Side-chain changes in a minibinder directed at Cas2

A methionine on a β-strand, with valine and isoleucine side chains nearby, marks the site considered here on the bacterial CRISPR-associated endoribonuclease Cas2. All complexes described are computer models, and the binding outcomes drawn from them are predictions rather than measurements.

Target sequence: MWIVVMFDLPTDTKAARRAYTYFRKKLLQDGFTMMQYSVYIRHCASEENAEVHFGRVERFVPDDGEVRIISITDKQFERMRVYWGKRRKPPEHPPAQLELF

Starting binder, 91 residues: GIERAIADLEKYASPENAYEKDRVLRIIRKGLGQPDPDEENPELTFGDVLEAMSLYRQVVAAAFPDGNSPEARAMRIARIEAAAELMLRLN

Here is the predicted structure of the unmutated complex.
């Protein structure tokens, strides 16, 4: 399963920018990867593992702003189309050994 | 949520963002089970939600270049709420 963290945090003051930077840093340290601006994702192997990370993210949430956290299935995630540069990824996948790099 | 995001797109999107606005609304309609008749894939995907979030952000940035107004913040919050609601509708 994948955890998706979506947020809008204020950045109009120096203190607000510090809180923004701190939250983003904590997400990265907890194994999240940025998908796009203000959207972070993490893979979890089990529901028990996901609950740990839900709990940690809740502790990082700043006092001001909006944060939404949701899980999606691996199937839902894999339905996303992948492009390399300006070309669509070929329909047939390379051997599993190539996927390891 | 979704209703507020639709209303804000209709109210604030500039003419130069007509494509972005239309594309976001088409994605939202897919998520509501009302895909446009010419829609190639009638099912909402995670990639659709990400695309809508990106295009919506472009509409907000064009409508509110400063980004500090209450209206701009409300639009950005509606983006996050609508995206969460759309993700609950993924197959």
């Amino acid at each position: 399963m994948w955890i998706v963290v979506m947020f809008d945090l204020p950045t109009d003051t120096k203190a607000a920018r510090r809180a923004y930077t701190y939250f983003r840093k904590k997400l990265l340290q907890d194994g999240f990867t940025m998908m796009q601006y203000s959207v972070y994702i993490r893979h979890c192997a089990s529901e028990e593992n996901a609950e740990v990370h839900f709990g940690r993210v809740e502790r990082f949430v700043p006092d001001d702003g909006e944060v939404r956290i949701i899980s999606i299935t691996d199937k839902q995630f894999e339905r996303m189309r992948v492009y390399w540069g300006k070309r669509r990824k070929p329909p047939e996948h390379p051997p599993a050994q190539l996927e390891l790099f | 949520g979704i209703e507020r995001a639709i209303a804000d797109l209709e109210k604030y999107a500039s003419p130069e963002n007509a494509y972005e606005k239309d594309r976001v609304l088409r994605i939202i309609r897919k998520g509501l089970g009302q895909p446009d008749p010419d829609e190639e894939n009638p099912e909402l995907t995670f990639g659709d939600v990400l695309e809508a979030m990106s295009l919506y952000r472009q509409v907000v940035a064009a409508a509110f270049p400063d980004g500090n107004s209450p209206e701009a913040r409300a639009m950005r919050i509606a983006r996050i709420e609508a995206a969460a609601e759309l993700m609950l509708r993924l197959n």

The starting binder meets Cas2 mainly through helices 3 and 4, which cover target Met6 and the nonpolar Val4, Val39, Ile70, Ile72, Phe77 and Met80. Salt bridges reach target Asp8, Asp64, Arg68 and Arg79. Each variant is made by changing the template, meaning the best binder so far.

(1) N91Y lowers predicted affinity. The binder's terminal Asn91 makes a backbone hydrogen bond with target Gln76, whereas the tyrosine variant cannot be placed reliably on Cas2. A backbone bond need not depend on the side chain, so this contact does not readily explain the loss.

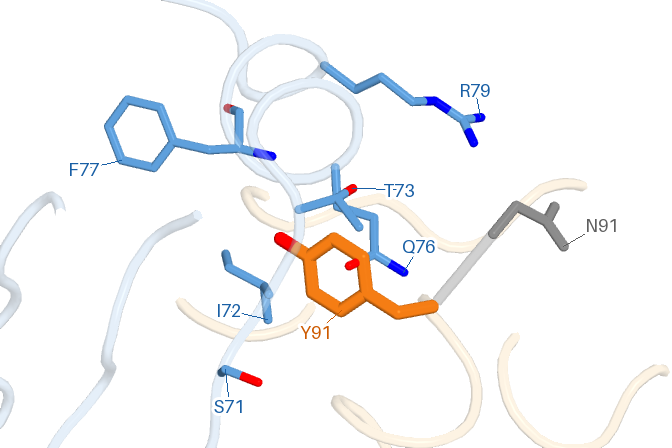
N91Y overlaid on the template pose near target Gln76, Phe77 and Arg79, with the old side chain gray, the new one orange and target residues blue. The close-ups each come from a single predicted structure, whose polar contacts are dashed; only those that persist from model to model count as bonds in the text.

(2) With F46Y, computed binding goes down. Phe46 in binder helix 3 sits among target Val4, Ile72, Phe77 and Met80, and the variant has no dependable binding geometry. Tyrosine adds only a hydroxyl, which probably finds too little room or no hydrogen-bond partner in this nonpolar pocket.

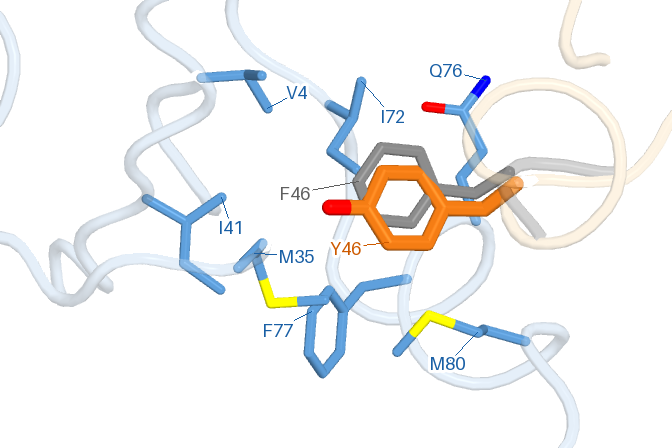
F46Y on the template pose, among target Val4, Ile72, Phe77 and Met80.

(3) S54L+N68H+E81Y is inferior by the score. Binder Ser54 and Asn68 only graze target Gln36 and Asp12, respectively, while Glu81 in helix 4 forms a salt bridge with target Arg68, close to the like charge of target Glu66. The variant's placement is uncertain. Losing the bridge is a plausible cause, though the three changes cannot be separated.

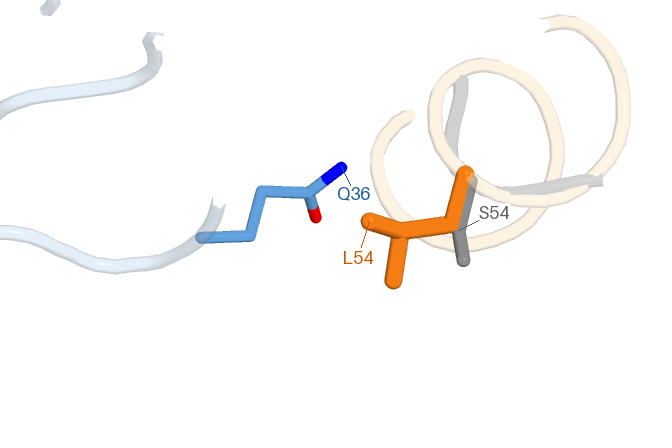
S54L on the template pose, beside target Gln36.

(4) I2V+E16K+K21R is predicted to be harmful. These positions, in binder helix 1, a loop and helix 2, have no persistent contact with Cas2, yet the variant yields no reliable complex. The interface offers no explanation.

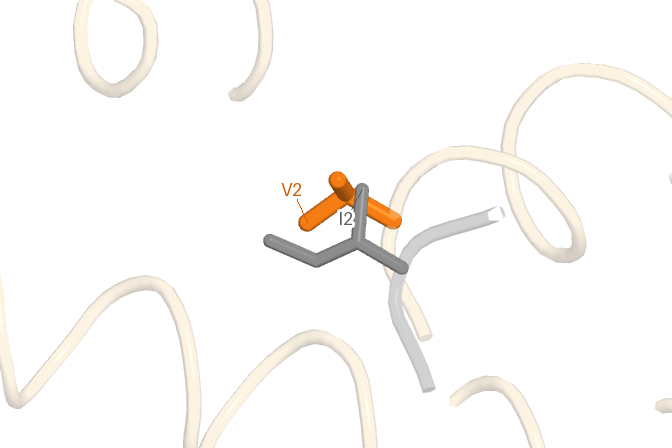
I2V, with no target residue near enough to draw.

(5) Predicted affinity decreases with A84D+M87F+N91L. In the template, Met87 of helix 4 rests on target Val4, Met6 and Ile70, Ala84 lightly touches target Met6, Arg68 and Ile70, and Asn91 bonds to target Gln76. The variant finds no settled position. A carboxylate beside nonpolar groups, or a rigid ring replacing a flexible chain, could be responsible.

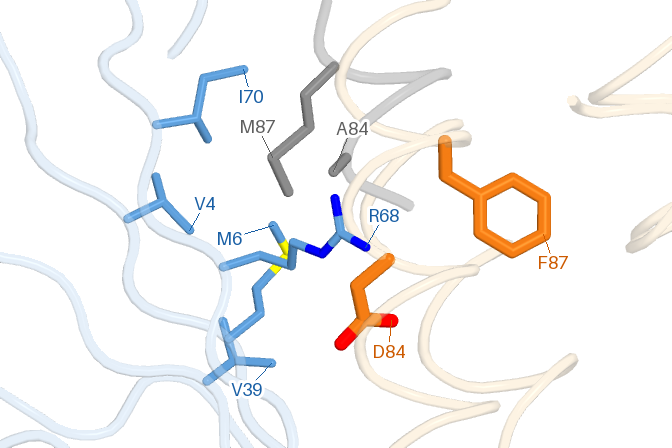
A84D and M87F on the template pose, facing target Val4, Met6, Arg68 and Ile70.

(6) For L50F+A84E+L88F, predicted affinity is lower. Binder Leu50 lies against target Gln36 and binder Leu88 against target Ile70. Two aromatic rings and a new charge at position 84 may crowd the helices off this surface, but the modelled complex is too uncertain to show it.

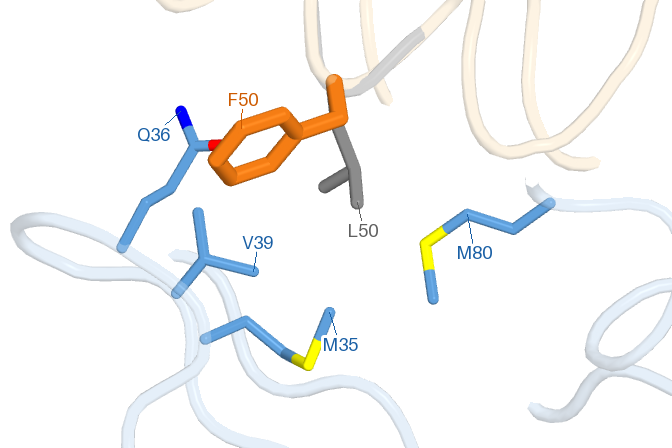
L50F on the template pose, near target Met35, Gln36, Val39 and Met80.

(7) Computed binding goes down with E10K+V24T+D36E. None of the original residues, in binder helix 1, helix 2 and a loop, steadily touches Cas2, and the variant's binding mode is unresolved. An effect on the binder's own fold is possible, but contacts do not account for the result.

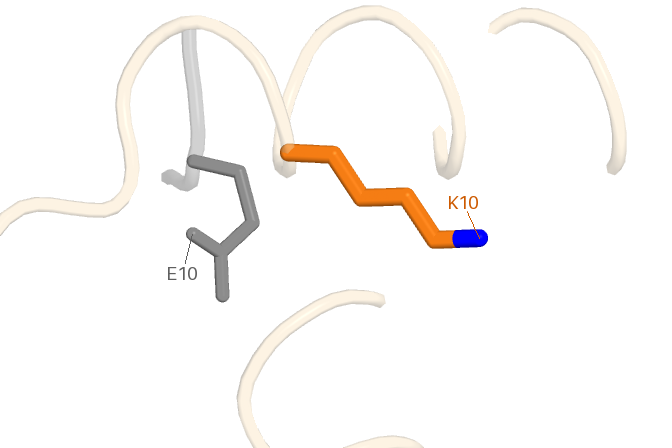
E10K on the template pose, with no target residue within drawing range.

(8) L44A is inferior to the template by the score. Leu44 occupies the binder loop before helix 3 and has no lasting target contact, yet alanine leaves the complex poorly defined. The leucine may support the binder's local structure near Phe46.

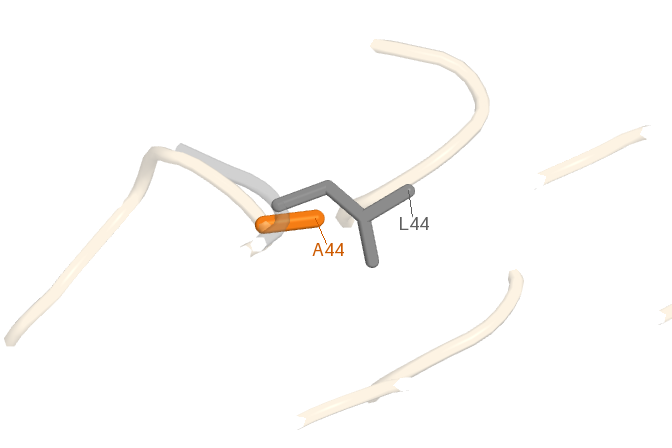
L44A on the template pose, too far from the target for its residues to appear.

(9) F46Y+R57Y+A84V is predicted to be harmful. It alters binder Phe46 in its nonpolar pocket, Arg57 where it leans on target Tyr37, and the small Ala84, and no trustworthy arrangement results. Since F46Y is unfavorable alone, little can be concluded about the other two changes.

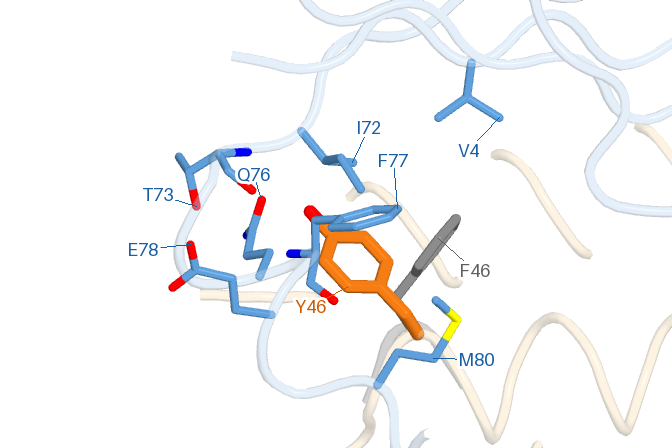
F46Y on the template pose, surrounded by target Val4, Ile72, Phe77 and Met80.

(10) R76E+I80V+A84R decreases predicted affinity. In binder helix 4, Arg76 forms a salt bridge with target Asp8, and Ile80 contacts target Met6, Phe7 and Arg68. The variant cannot be positioned with confidence. In the old geometry, Glu76 would face target Asp8 and Arg84 would approach target Arg68, so repulsion may add to the loss of bulk at position 80.

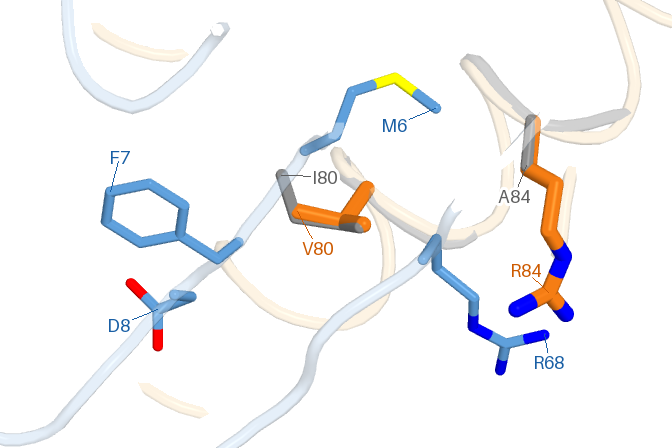
I80V and A84R on the template pose, near target Met6, Phe7, Asp8 and Arg68.

(11) With R79Y, predicted affinity is far higher, and the variant replaces the starting design as the template. Binder Arg79, in helix 4, only brushes target Gln36 and Tyr37, and the tyrosine has no steady target contact. Elsewhere, binder Leu50 gains packing against target Met35, and binder Arg57 gains a hydrogen bond to the backbone of target Phe7 and a salt bridge with target Asp8, while binder Ile80 loses touch with target Met6. The benefit therefore appears indirect. Removing one charge from an arginine-rich part of the binder may let the helices settle more favorably.

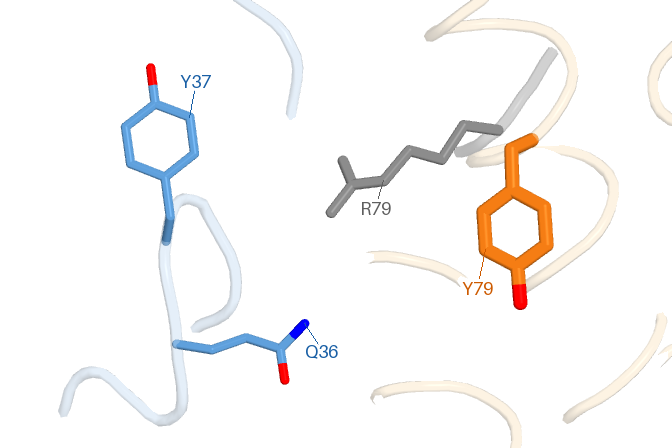
R79Y with target Gln36 and Tyr37.

(12) Computed binding goes down sharply with A83Y. Ala83 in binder helix 4 lies directly against target Met6, and the tyrosine variant has no credible docked position. Where a methyl group already reaches the target, a phenol ring probably cannot fit.

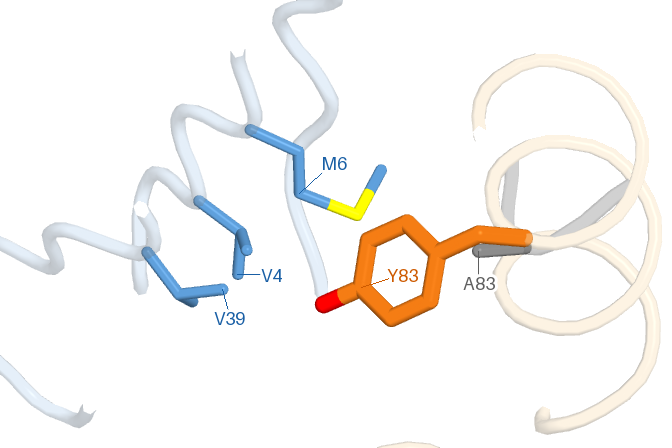
A83Y on the template pose, opposite target Val4, Met6 and Val39.

(13) M87I increases predicted affinity and is carried forward. Binder Met87 contacts target Val4, Met6 and Ile70; isoleucine keeps Met6 and Ile70 but no longer reaches Val4. The gain thus does not come from wider contact. A compact, branched side chain may fit the strands better and give up less freedom on binding.

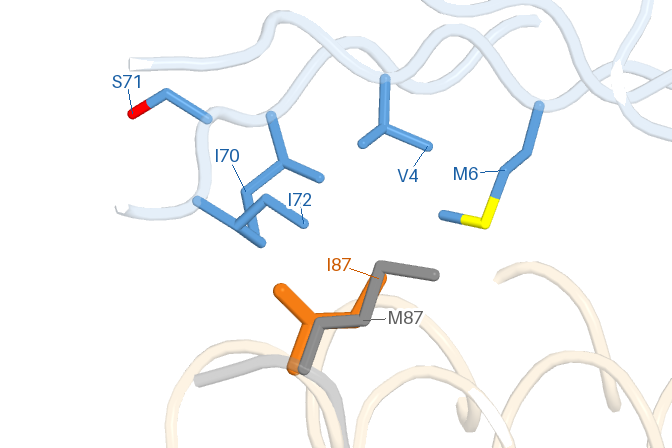
M87I beside target Val4, Met6 and Ile70.

(14) P35A is predicted to be harmless but brings no clear gain, so the template keeps proline. Neither residue at this binder loop position makes sustained contact with Cas2, consistent with the neutral outcome.

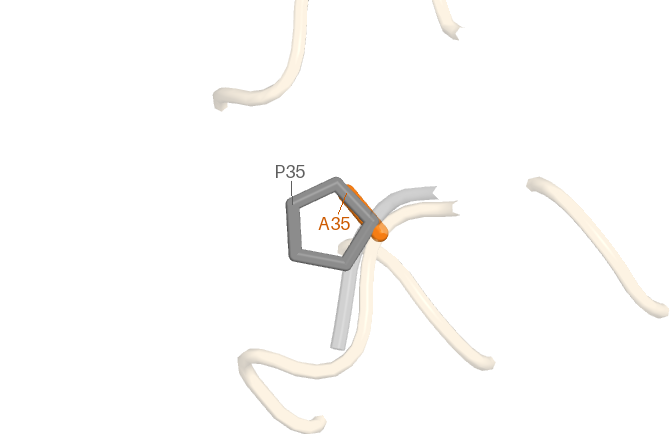
P35A, with the template overlaid on the variant's pose and no target residue near enough to show.

(15) Predicted affinity is much lower with M53E. Met53 extends from binder helix 3 onto target Met6 and Val39, and with glutamate the complex becomes unreliable. The likely cost is stripping water from a carboxylate against side chains that cannot compensate its charge.

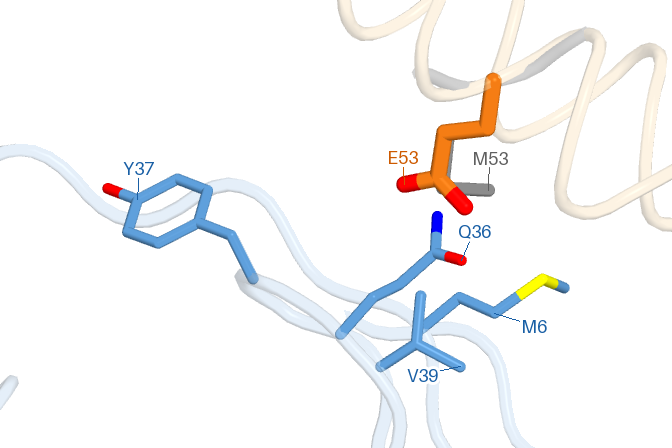
M53E on the template pose, near target Met6, Gln36, Tyr37 and Val39.

(16) R76M+I77V+A84L is far inferior by the score. Along binder helix 4, it removes the charge that pairs with target Asp8, shortens the residue resting on target Glu66, and enlarges the alanine beside target Met6 and Ile70. No clear binding mode remains, and any of the three may contribute.

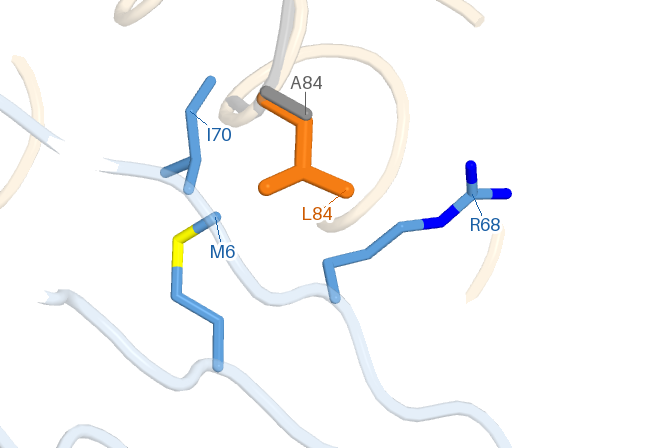
A84L on the template pose, facing target Met6, Arg68 and Ile70.

(17) V24I+R26S+I87M is predicted to be very harmful. Positions 24 and 26 in binder helix 2 have no stable target contact before or after. Met87 regains target Val4, but binder Leu50 loses its packing with target Val39, and binder Asn68 its hydrogen bonding to target Thr11. Reversing the favorable M87I probably explains part of the drop, and the helix 2 changes may add to it indirectly.

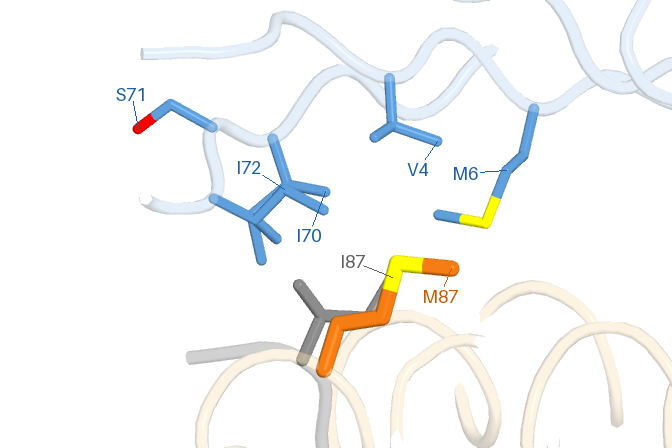
I87M beside target Val4, Met6 and Ile70.

(18) Computed binding goes up with Y19R+Y79M+E81D, and all three changes enter the template. Binder Asp81 keeps the salt bridge with target Arg68 while no longer lying close to target Glu66, so the shorter acid may preserve attraction and ease repulsion. Binder positions 19 and 79 lack steady target contacts in either form, but their contribution cannot be excluded. The contacts with target Val39 and Thr11 lost in variant 17 disappear here too, suggesting that they are dispensable.

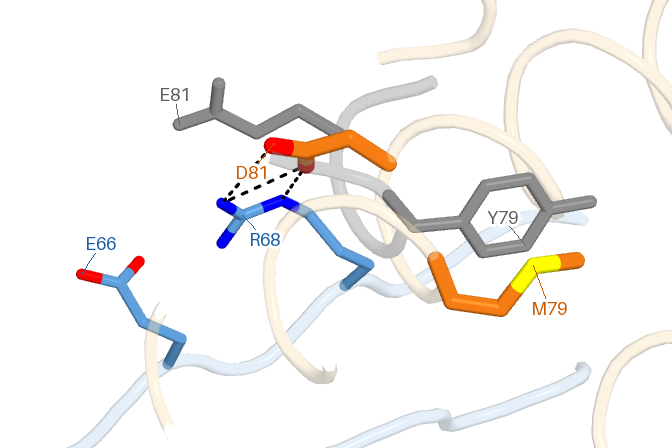
E81D and Y79M with target Glu66 and Arg68.

(19) T45S leaves predicted affinity about the same and is not adopted. Thr45, in the binder loop before helix 3, rests against target Tyr83, whereas serine makes no consistent contact. That packing apparently contributes little.

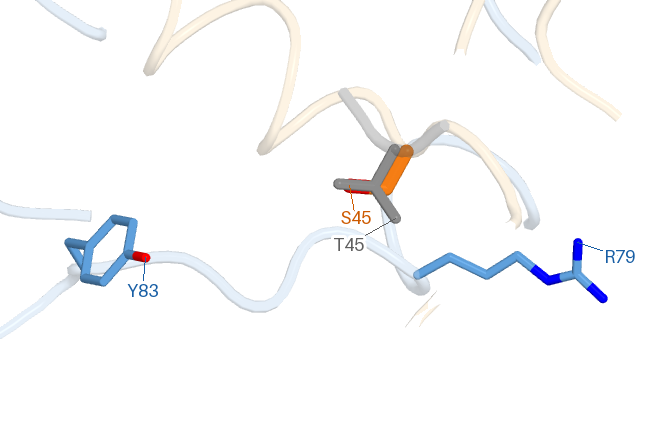
T45S near target Arg79 and Tyr83.

The best design is variant 18, which differs from the start by Y19R+R79M+E81D+M87I. Its predicted affinity is far higher than that of the starting binder, and its interface is modelled with confidence.

Final sequence: GIERAIADLEKYASPENAREKDRVLRIIRKGLGQPDPDEENPELTFGDVLEAMSLYRQVVAAAFPDGNSPEARAMRIAMIDAAAELILRLN

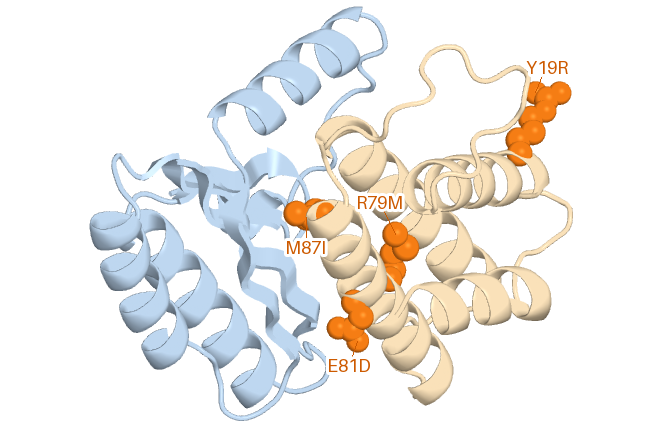
The whole final complex, with Cas2 pale blue, the binder pale orange and the side chains that differ from the start as orange spheres.

The predictions favor a nonpolar, closely fitted binder face over target Met6 and the neighboring strands. On helix 3, this means Phe46 in the pocket of target Val4, Ile72, Phe77 and Met80, Leu50 against target Met35, Gln36, Met80 and Trp84, and Met53 over target Met6 and Val39. On helix 4, Ile80, a small Ala83 and Ile87 meet target Met6, while Ile87 and Leu88 cover target Ile70. Isoleucine is preferred to methionine at position 87.

Around this core, the favored design pairs opposite charges: binder Arg57 with target Glu92, Arg73 with target Asp64, Arg76 with target Asp8, and a short Asp81 with target Arg68, clear of target Glu66. At binder position 79, the better designs carry an uncharged residue in place of arginine, even without direct contact.

The predictions argue against a hydroxyl on the ring at binder position 46, an acid at 53 and a large ring at 83. Replacing Arg76 or enlarging Ala84 also looks unfavorable, although these are tested only alongside other changes. Binder Leu44 and Asn91 are best retained, since changing either lowers computed binding for reasons their target contacts do not reveal.